The target was Si:ch73-211l13.2, a protein from the killifish Nothobranchius, and the sequence used may be just one domain of it. The binder was a 123-residue nanobody.

Target sequence: MEGTSASTTLDRKNISNTAPRKAGKARCKWTDDEVKAVERHLLHFITSCKVPDKKECDSCIQAELAALKGRDWVAVKYYIHNRILTLKRKMNK

Starting nanobody: QVQLVETGGGLVQAGGSLRLSCVASGGSSIPVMEGWFRQAPGKERDFVAGILVANGNTYYQDSVKGRFTISRDNAKNTVYLQMNSLKPEDTAVYYCKAVASDLSRPGALYPVWGRGTLVTVSS

The two are predicted to dock like this:
């Protein structure tokens, strides 16, 4: 479990937590298509700094099955949570 | 690119008040979070107050709670910092900051700084 769904913000513009712990698909970064799909439904959680619950994440996945077929609700929740953390860090720098 | 311009700095006596304004303009980027920082001579730039654009939630450094109020006028794209009960240790250059969403790059967030406005509180 550790290091896989890591809360690290691997999509950061110029800071990638690269040499990440592991290789392979277990640590796949989010593609632009996946990001677009999540943002169509859940952007307001990021901008309001609120973490979506399971039902909200599931609704997003159901609406975007093609783009999000490799993600479960936990991955979506952590993606949003990491985006909130990134927003806060960019504000504090 | 969003551009930020601060106004409202100046000289004020201890116990007095000032209101700082920061107008955001330009670009296709949308501010998500806005705030104020300050830098006293010889010190690092410190967070003062922040506001989420979407819901108006506010955040304050402990030393200014109860004295400073951040607010936003969405129609004017302007964020304010009302500073009351000012003390000499509030003397600093105050900077407006925004974190904006880049509509042309999915997931991108980037900071923008204003030029700063000087606040001097005399004893």
């Amino acid at each position: 479990m550790e290091g896989t769904s890591a809360s690290t913000t691997l999509d950061r513009k110029n800071i990638s937590n690269t040499a990440p712990r592991k290789a392979g698909k277990a640590r796949c970064k989010w593609t632009d298509d996946e990001v677009k799909a999540v943002e169509r439904h859940l952007l307001h959680f990021i901008t309001s700094c609120k973490v979506p619950d399971k039902k909200e994440c599931d609704s997003c996945i159901q609406a975007e099955l093609a783009a999000l077929k490799g993600r479960d609700w936990v991955a979506v929740k952590y993606y949003i949570h990491n985006r909130i953390l990134t927003l806060k860090r960019k504000m504090n720098k | 690119q969003v551009q930020l311009v601060e106004t409202g700095g100046g000289l004020v006596q201890a116990g007095g008040s000032l209101r700082l304004s920061c107008v955001a303009s330009g670009g296709s980027s949308i501010p998500v979070m806005e705030g104020w920082f300050r830098q006293a001579p010889g010190k690092e730039r410190d967070f003062v107050a922040g506001i989420l654009v979407a819901n108006g939630n506010t955040y304050y450094q402990d030393s200014v709670k109860g004295r400073f109020t951040i607010s936003r006028d969405n129609a004017k794209n302007t964020v304010y910092l009302q500073m009351n009960s000012l003390k000499p240790e509030d003397t600093a250059v105050y900077y407006c900051k925004a974190v904006a969403s880049d509509l042309s790059r999915p997931g991108a967030l980037y900071p923008v700084w204003g030029r700063g406005t000087l606040v001097t509180v005399s004893s």

The site was mostly helical, running over target residues V35 to C49 and R83 to K93, with hydrophobic L87 and M91 sitting among basic side chains. Numbering is sequential along each chain, not an antibody scheme, and every substitution is in the nanobody. All structures and binding effects here were computed, not observed.

## Round 1: V32I, E34W, N55Y, G107S

In CDR1, V32 lay against target T47 and L87, and E34 grazed M91. N55 in CDR2 hydrogen-bonded to the target's S48 backbone, while the backbone of G107 in CDR3 bonded to E39 and R83.

Computed against the starting design, the set was negative for binding. The variant could not be placed reliably. Every substitution added bulk, so crowding was plausible, but no single culprit could be identified.

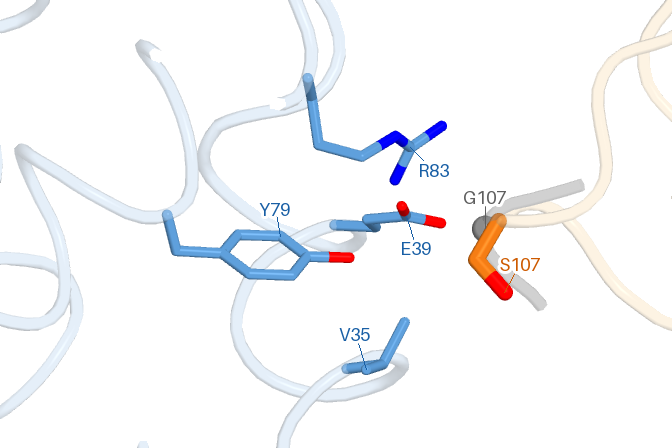
G107S near target V35, E39, Y79 and R83, with the old side chain gray, the new one orange and target residues blue. The close-ups each come from a single predicted structure, whose polar contacts are dashed; the text counts only contacts that most of the models share.

## Round 2: L109M, P111L

In CDR3, L109 rested on target L87 and K90, and P111 brushed K90.

The predicted call was no real difference, so the starting design remained the current lead. L111 sat more firmly on target K90, but M109 only skimmed I46, R83, L87 and K90, and the nanobody's G107 lost its bond to R83. Gains and losses may have cancelled.

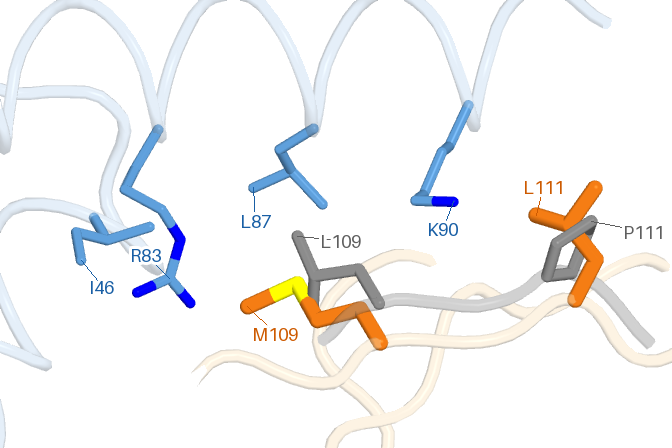
L109M and P111L with target I46, R83, L87 and K90.

## Round 3: L52F, N55K, K97R, L109F

L52 in CDR2 touched target S48 and C49, N55 bonded to S48, and L109 covered L87 and K90. K97 in CDR3 hydrogen-bonded to the backbone of target K90, M91 and K93.

Predicted engagement with the target remained about steady, and nothing was kept. F52 reached target C49, L87, K88 and M91, and F109 added I46 and R83. However, K55 lost the S48 bond, R97 lost the K93 bond, and the nanobody's V99 came off L87 and M91. The larger side chains seemingly traded old contacts for new ones.

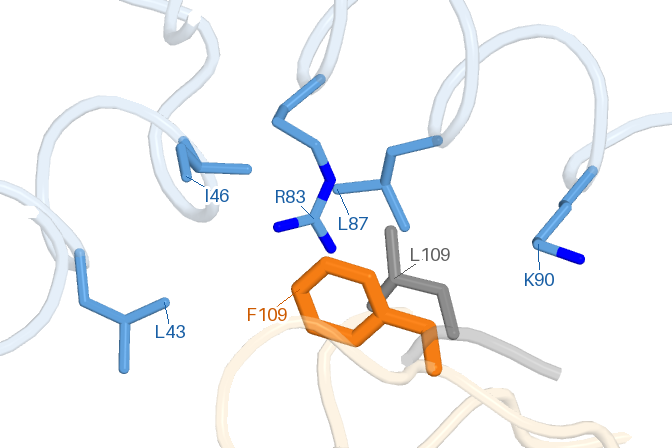
L109F with target L43, I46, R83, L87 and K90.

## Round 4: N55V, L109F

Again, N55 had its backbone partner in target S48, and L109 lay on L87 and K90.

With this pair, the nanobody was expected to bind more avidly, and it became the current lead. V55 simply leaned on target S48, so that hydrogen bond was dispensable here. F109 spread across I46, R83 and L87. An aromatic ring plausibly suited those hydrophobic side chains and the arginine's aliphatic stem, though neither substitution was tested alone.

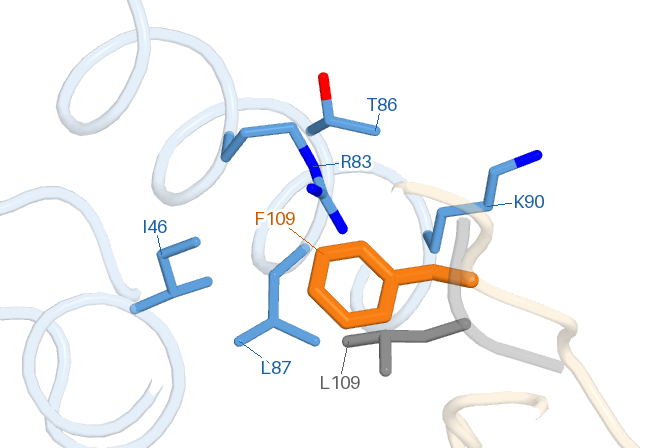
L109F with target I46, R83, T86, L87 and K90.

## Round 5: V32L, V55D

V32 contacted target T47 and L87, and V55 sat against S48.

Against the current lead, the computed effect on binding was negative. L32 kept the same partners, whereas D55 hardly reached target S48. That made the aspartate the likelier problem, since a carboxylate is costly to strip of water without a good partner.

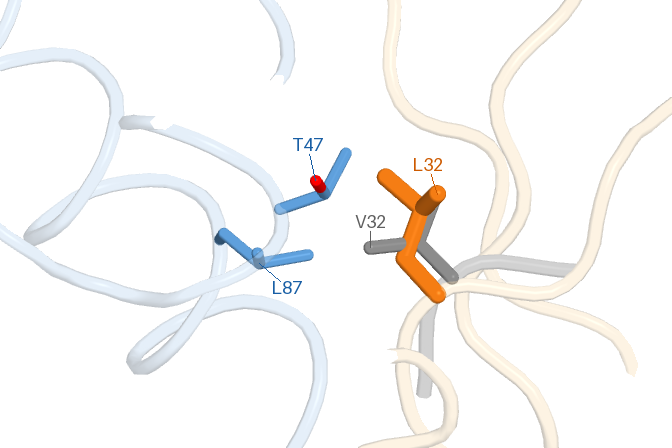
V32L with target T47 and L87.

## Round 6: V32L, M33Y, A108Q, P111T

V32 touched target T47 and L87, and its CDR1 neighbour M33 touched L87 and M91. In CDR3, A108 and P111 only grazed target R83 and K90, respectively.

The prediction came out better, and all four were carried forward. Y33 lay against target M91 and hydrogen-bonded to its backbone, while L32, Q108 and T111 behaved much like their predecessors. The nanobody's L52 and Y59 also met M91 and F109 gained T86, although F37 and K97 let go of M91. Tyrosine's combination of ring and hydroxyl was an attractive explanation, but it was not isolated.

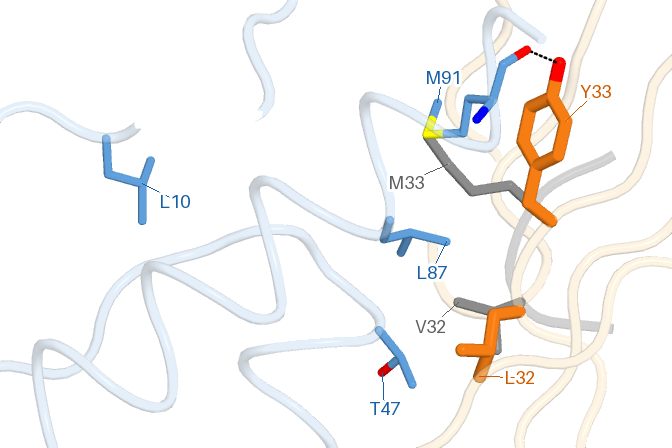
M33Y and V32L with target L10, T47, L87 and M91.

## Round 7: L52I, K97N, P106Q, F109Y

L52 touched target C49 and M91, and K97 bonded to the K90 and K93 backbone. In CDR3, P106 sat on target D32, V35 and K36, and F109 spanned I46, R83, T86, L87 and K90.

Modelled engagement faded sharply, with no dependable binding arrangement. Asparagine may have been too short, glutamine may have loosened the loop, or tyrosine may have buried an unpaired hydroxyl. These possibilities could not be separated.

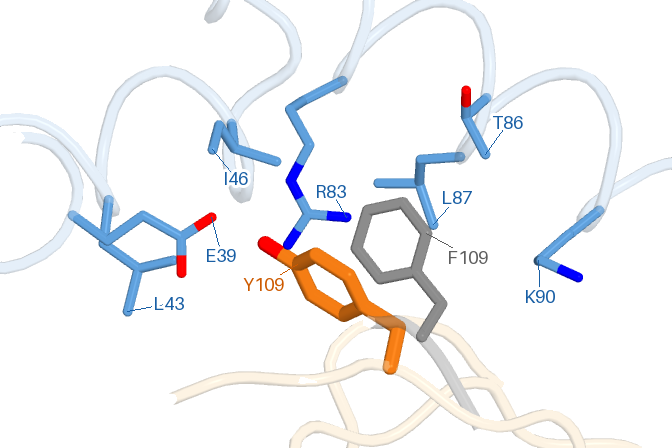
F109Y, laid onto the earlier design's pose, with target E39, L43, I46, R83, T86, L87 and K90.

## Round 8: K97P

Only K97 changed, the residue hydrogen-bonding to the backbone of target K90 and K93.

With proline there, the nanobody was predicted to bind far less avidly, and no convincing complex emerged. Lysine's amine suits the exposed carbonyls at the end of a helix. Proline cannot donate such bonds, and it may also have distorted the strand leading into CDR3.

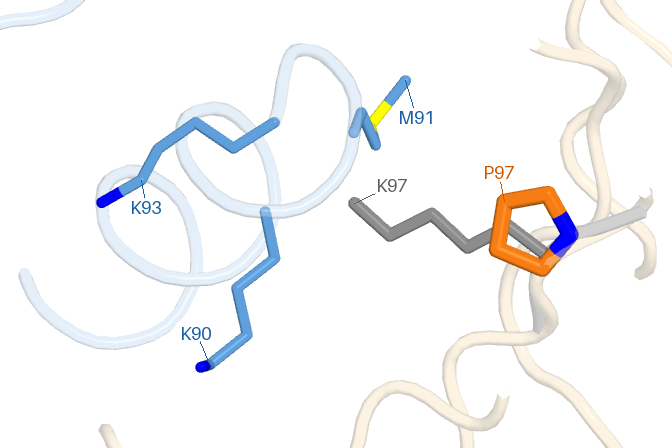
K97P, laid onto the earlier design's pose, with target K90, M91 and K93.

## Round 9: P31I

P31 in CDR1 had no consistent contact with the target.

The computed result was positive for binding, and I31 joined the current lead. It made no lasting contact either, and the nanobody's Y59 slipped off target M91, so the contacts did not explain the gain. Removing proline may have let CDR1 settle more comfortably.

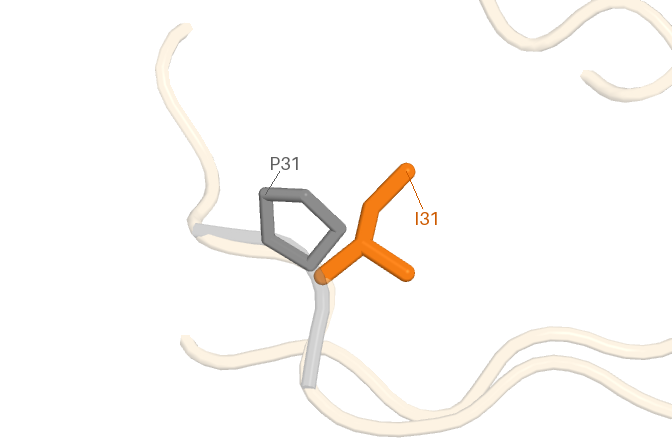
P31I, with no target residue close enough to be drawn.

## Round 10: I30F, A54S, K97Q, T111Y

I30 in CDR1 brushed target L43, and A54 in CDR2 rested on T47. K97 bonded to the target's K90 and K93 backbone, and T111 grazed K90.

The predicted call was much worse. Yet F30 settled on target L43, S54 added S48, and Y111 bonded to the K90 backbone. Meanwhile Q97 kept only the K93 bond, the nanobody's Y33 swapped its M91 backbone bond for one to N92, and framework W113 left K93. The new contacts apparently could not make up for a disturbed hold on the helix end.

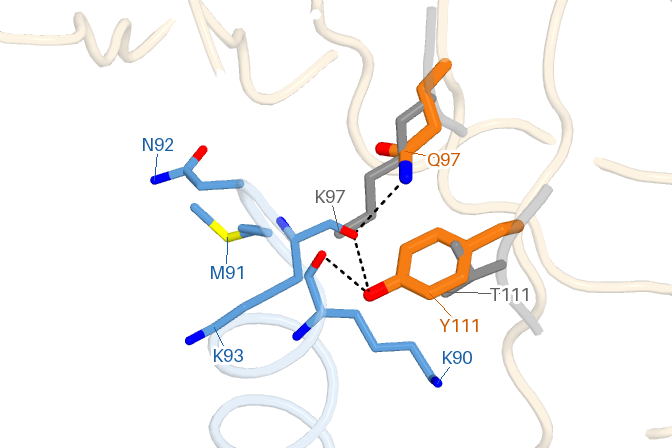
K97Q and T111Y with target K90, M91, N92 and K93.

## Round 11: S101L, Y110M

Neither S101 nor Y110, both in CDR3, touched the target consistently.

Engagement intensified in the model, and the pair entered the current lead. L101 reached target L43, while M110 stayed out of contact. Covering that leucine at no cost to other contacts was the simplest explanation, though M110 may have helped indirectly.

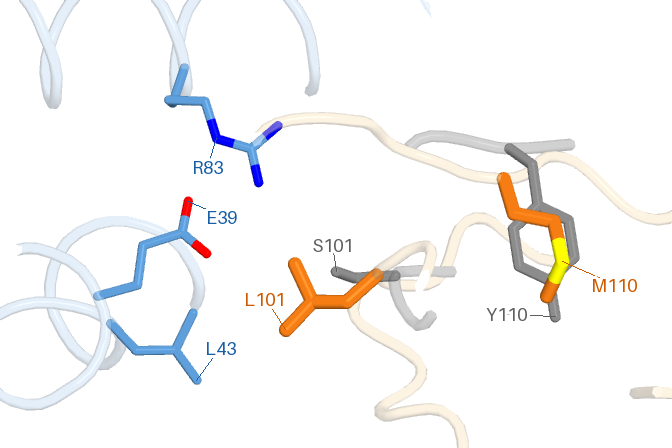
S101L and Y110M with target E39, L43 and R83.

## Round 12: L52F, G107Y

L52 lay against target C49 and M91, and G107 used its backbone to bond to R83.

This variant was expected to bind much less avidly. F52 added target L87, and Y107 touched V35 while keeping the R83 bond, but the nanobody's P106 lost K36. The contacts hardly explained so large a drop. Since L52F had appeared in a neutral set in round 3, strain from replacing glycine was the stronger suspect.

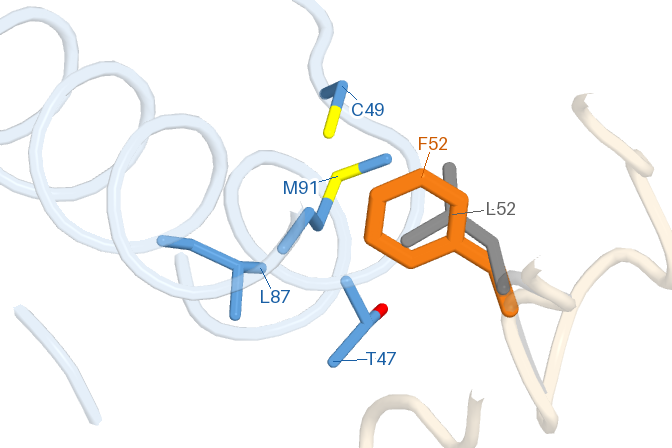
L52F with target T47, C49, L87 and M91.

## Round 13: L32V, Y33M

These restored the starting residues. L32 had been touching target L87, and Y33 held M91 by contact and a backbone hydrogen bond.

Relative to the current lead, the reversal was computed as negative for binding. V32 touched target T47 and L87, and M33 touched L87 and M91 without the bond. The nanobody's G107 regained E39, but L52 lost M91, P106 lost D32 and W113 lost K93. This supported L32 and Y33 as a pair, with the tyrosine perhaps setting the binder's position.

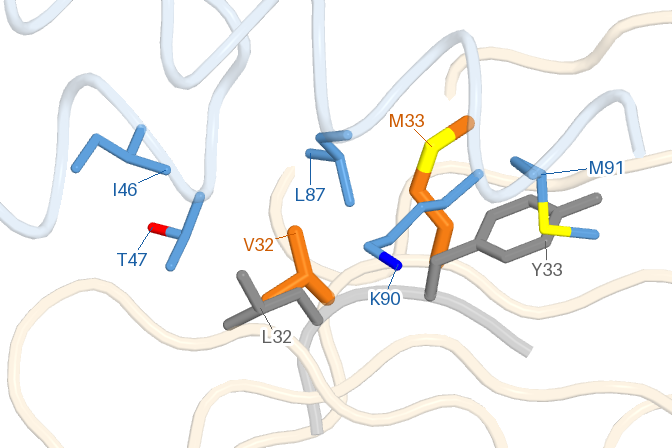
Y33M and L32V with target I46, T47, L87, K90 and M91.

## Round 14: Y33M, A54P, P106G, Q108P

Y33 bonded to target M91, A54 touched T47, P106 covered D32, V35 and K36, and Q108 brushed R83.

The predicted verdict was far worse. M33 touched target L87, K90 and M91 without hydrogen bonding, and G106 only skimmed V35 and E39. P54 and P108 kept the old partners. The nanobody's L52 lost C49, and L103 displaced L101 on target L43, suggesting that moving a proline had reshaped CDR3.

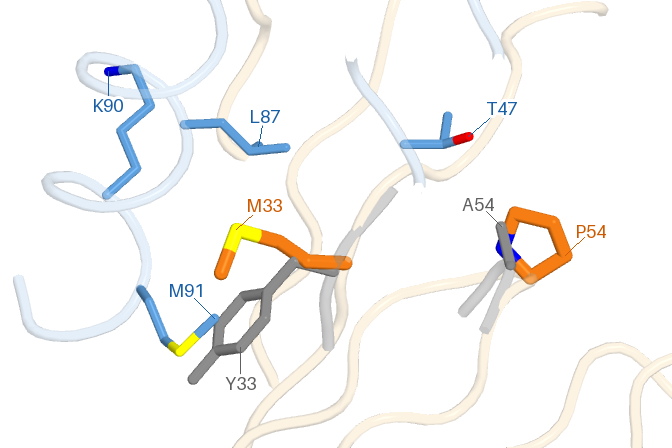
Y33M and A54P with target T47, L87, K90 and M91.

## Round 15: Y33K, G107R

Y33 was bonded to the backbone of target M91, and G107's backbone to R83.

Predicted engagement fell away steeply, leaving no trustworthy placement. Both substitutions brought positive charge toward a surface already carrying R83 and K90, so repulsion was plausible. So was simply losing the ring at 33 or the glycine at 107.

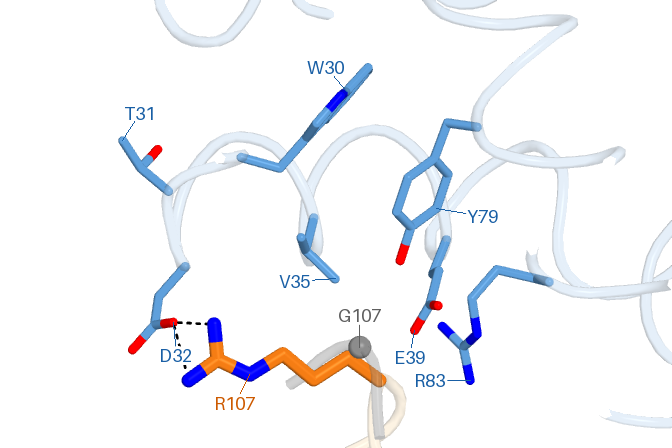
G107R with target W30, T31, D32, V35, E39, Y79 and R83.

## Round 16: K97Y, P106D

K97 bonded to the target's K90 and K93 backbone, and P106 rested on D32, V35 and K36.

With these, the nanobody was expected to bind less avidly. Y97 retained only the K90 bond, and the nanobody's W113 left K93. D106 gave up target V35 and K36 and sat close to D32, where the like charges probably repelled.

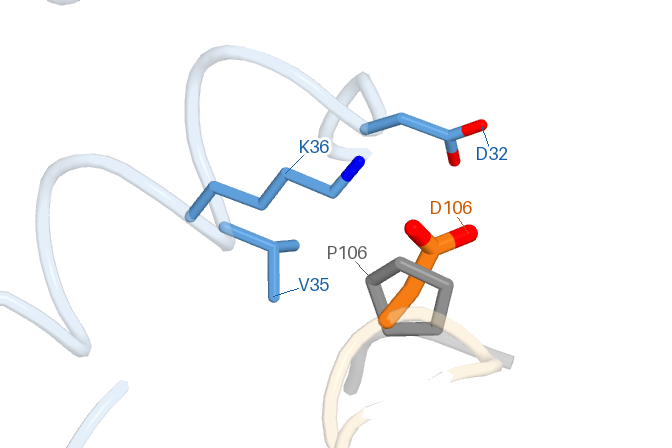
P106D with target D32, V35 and K36.

## Round 17: L32A, Y33M, A54V, Q108E

L32 touched target L87, Y33 bonded to M91, A54 rested on T47, and Q108 grazed R83.

The computed comparison was unfavorable for binding. A32 still reached target L87, but V54 loosened on T47, and E108 only brushed R83 despite its opposite charge. M33 again lacked the M91 bond, and the nanobody's L52 lost M91. Losing Y33 was a plausible common thread with rounds 13 and 14.

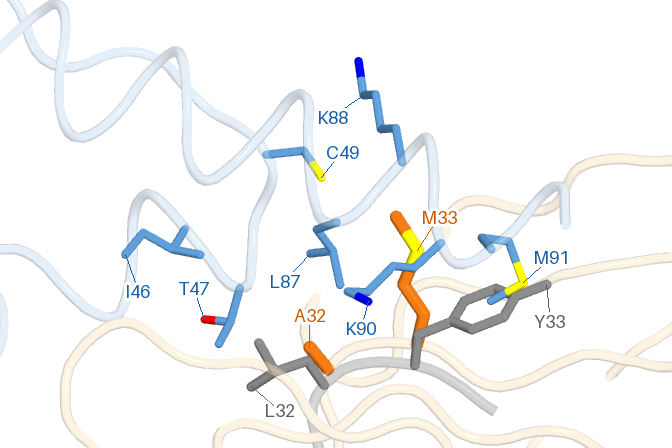
Y33M and L32A with target I46, T47, C49, L87, K88, K90 and M91.

## Round 18: Y33I, F109K

Y33 held target M91, and F109 lay across I46, R83, T86, L87 and K90.

The predicted call was much worse, and the variant found no reliable seat on the target. Isoleucine had no hydroxyl to offer, and lysine would have put positive charge on a hydrophobic patch flanked by target R83 and K90. Either could have been responsible.

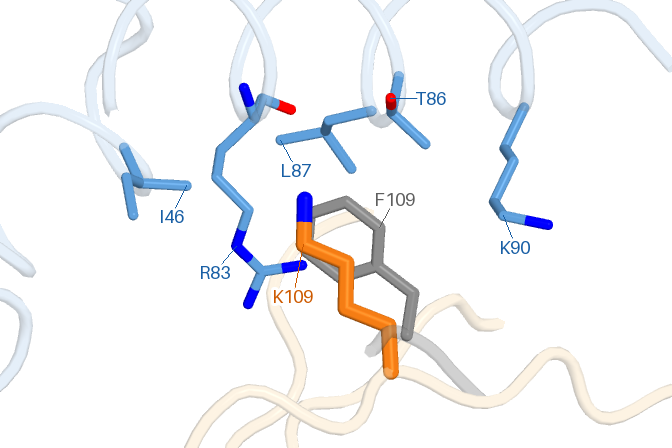
F109K, laid onto the earlier design's pose, with target I46, R83, T86, L87 and K90.

## What the target wants

The best design was the lead from round 11, carrying P31I, V32L, M33Y, N55V, S101L, A108Q, L109F, Y110M and P111T. It was predicted to bind far better than the start, with a confidently modelled interface.

Final nanobody: QVQLVETGGGLVQAGGSLRLSCVASGGSSIILYEGWFRQAPGKERDFVAGILVAVGNTYYQDSVKGRFTISRDNAKNTVYLQMNSLKPEDTAVYYCKAVALDLSRPGQFMTVWGRGTLVTVSS

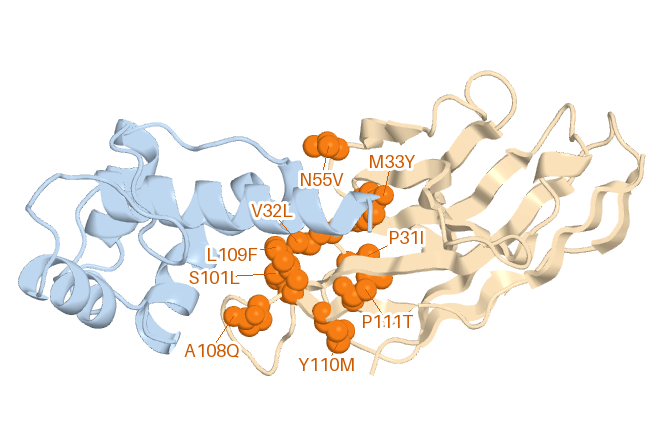
The whole final complex, with the target pale blue, the binder pale orange and side chains that differ from the start as orange spheres.

The predictions favored hydrophobic cover across the target's helices: F109 over I46, R83, T86, L87 and K90, L32 and V99 on L87, L52 on C49 and M91, and L101 on L43. Small nonpolar A54 and V55 suited target T47 and S48. At the helix end, they favored hydrogen-bond donors, with Y33 reaching the target's M91 backbone and K97 that of K90 and K93, supported by framework F37 and W113. In CDR3, they favored keeping P106 against target V35 and G107 beside R83.

Only two effects were isolated: isoleucine beat proline at nanobody position 31, and proline at 97 was strongly disfavored. From grouped substitutions, the predictions argued more tentatively against aspartate at 55 or 106, lysine at 33 or 109, and replacing Y33 or G107. Extra contacts were not favored when they came at the expense of the backbone hydrogen bonds at the target's helix end.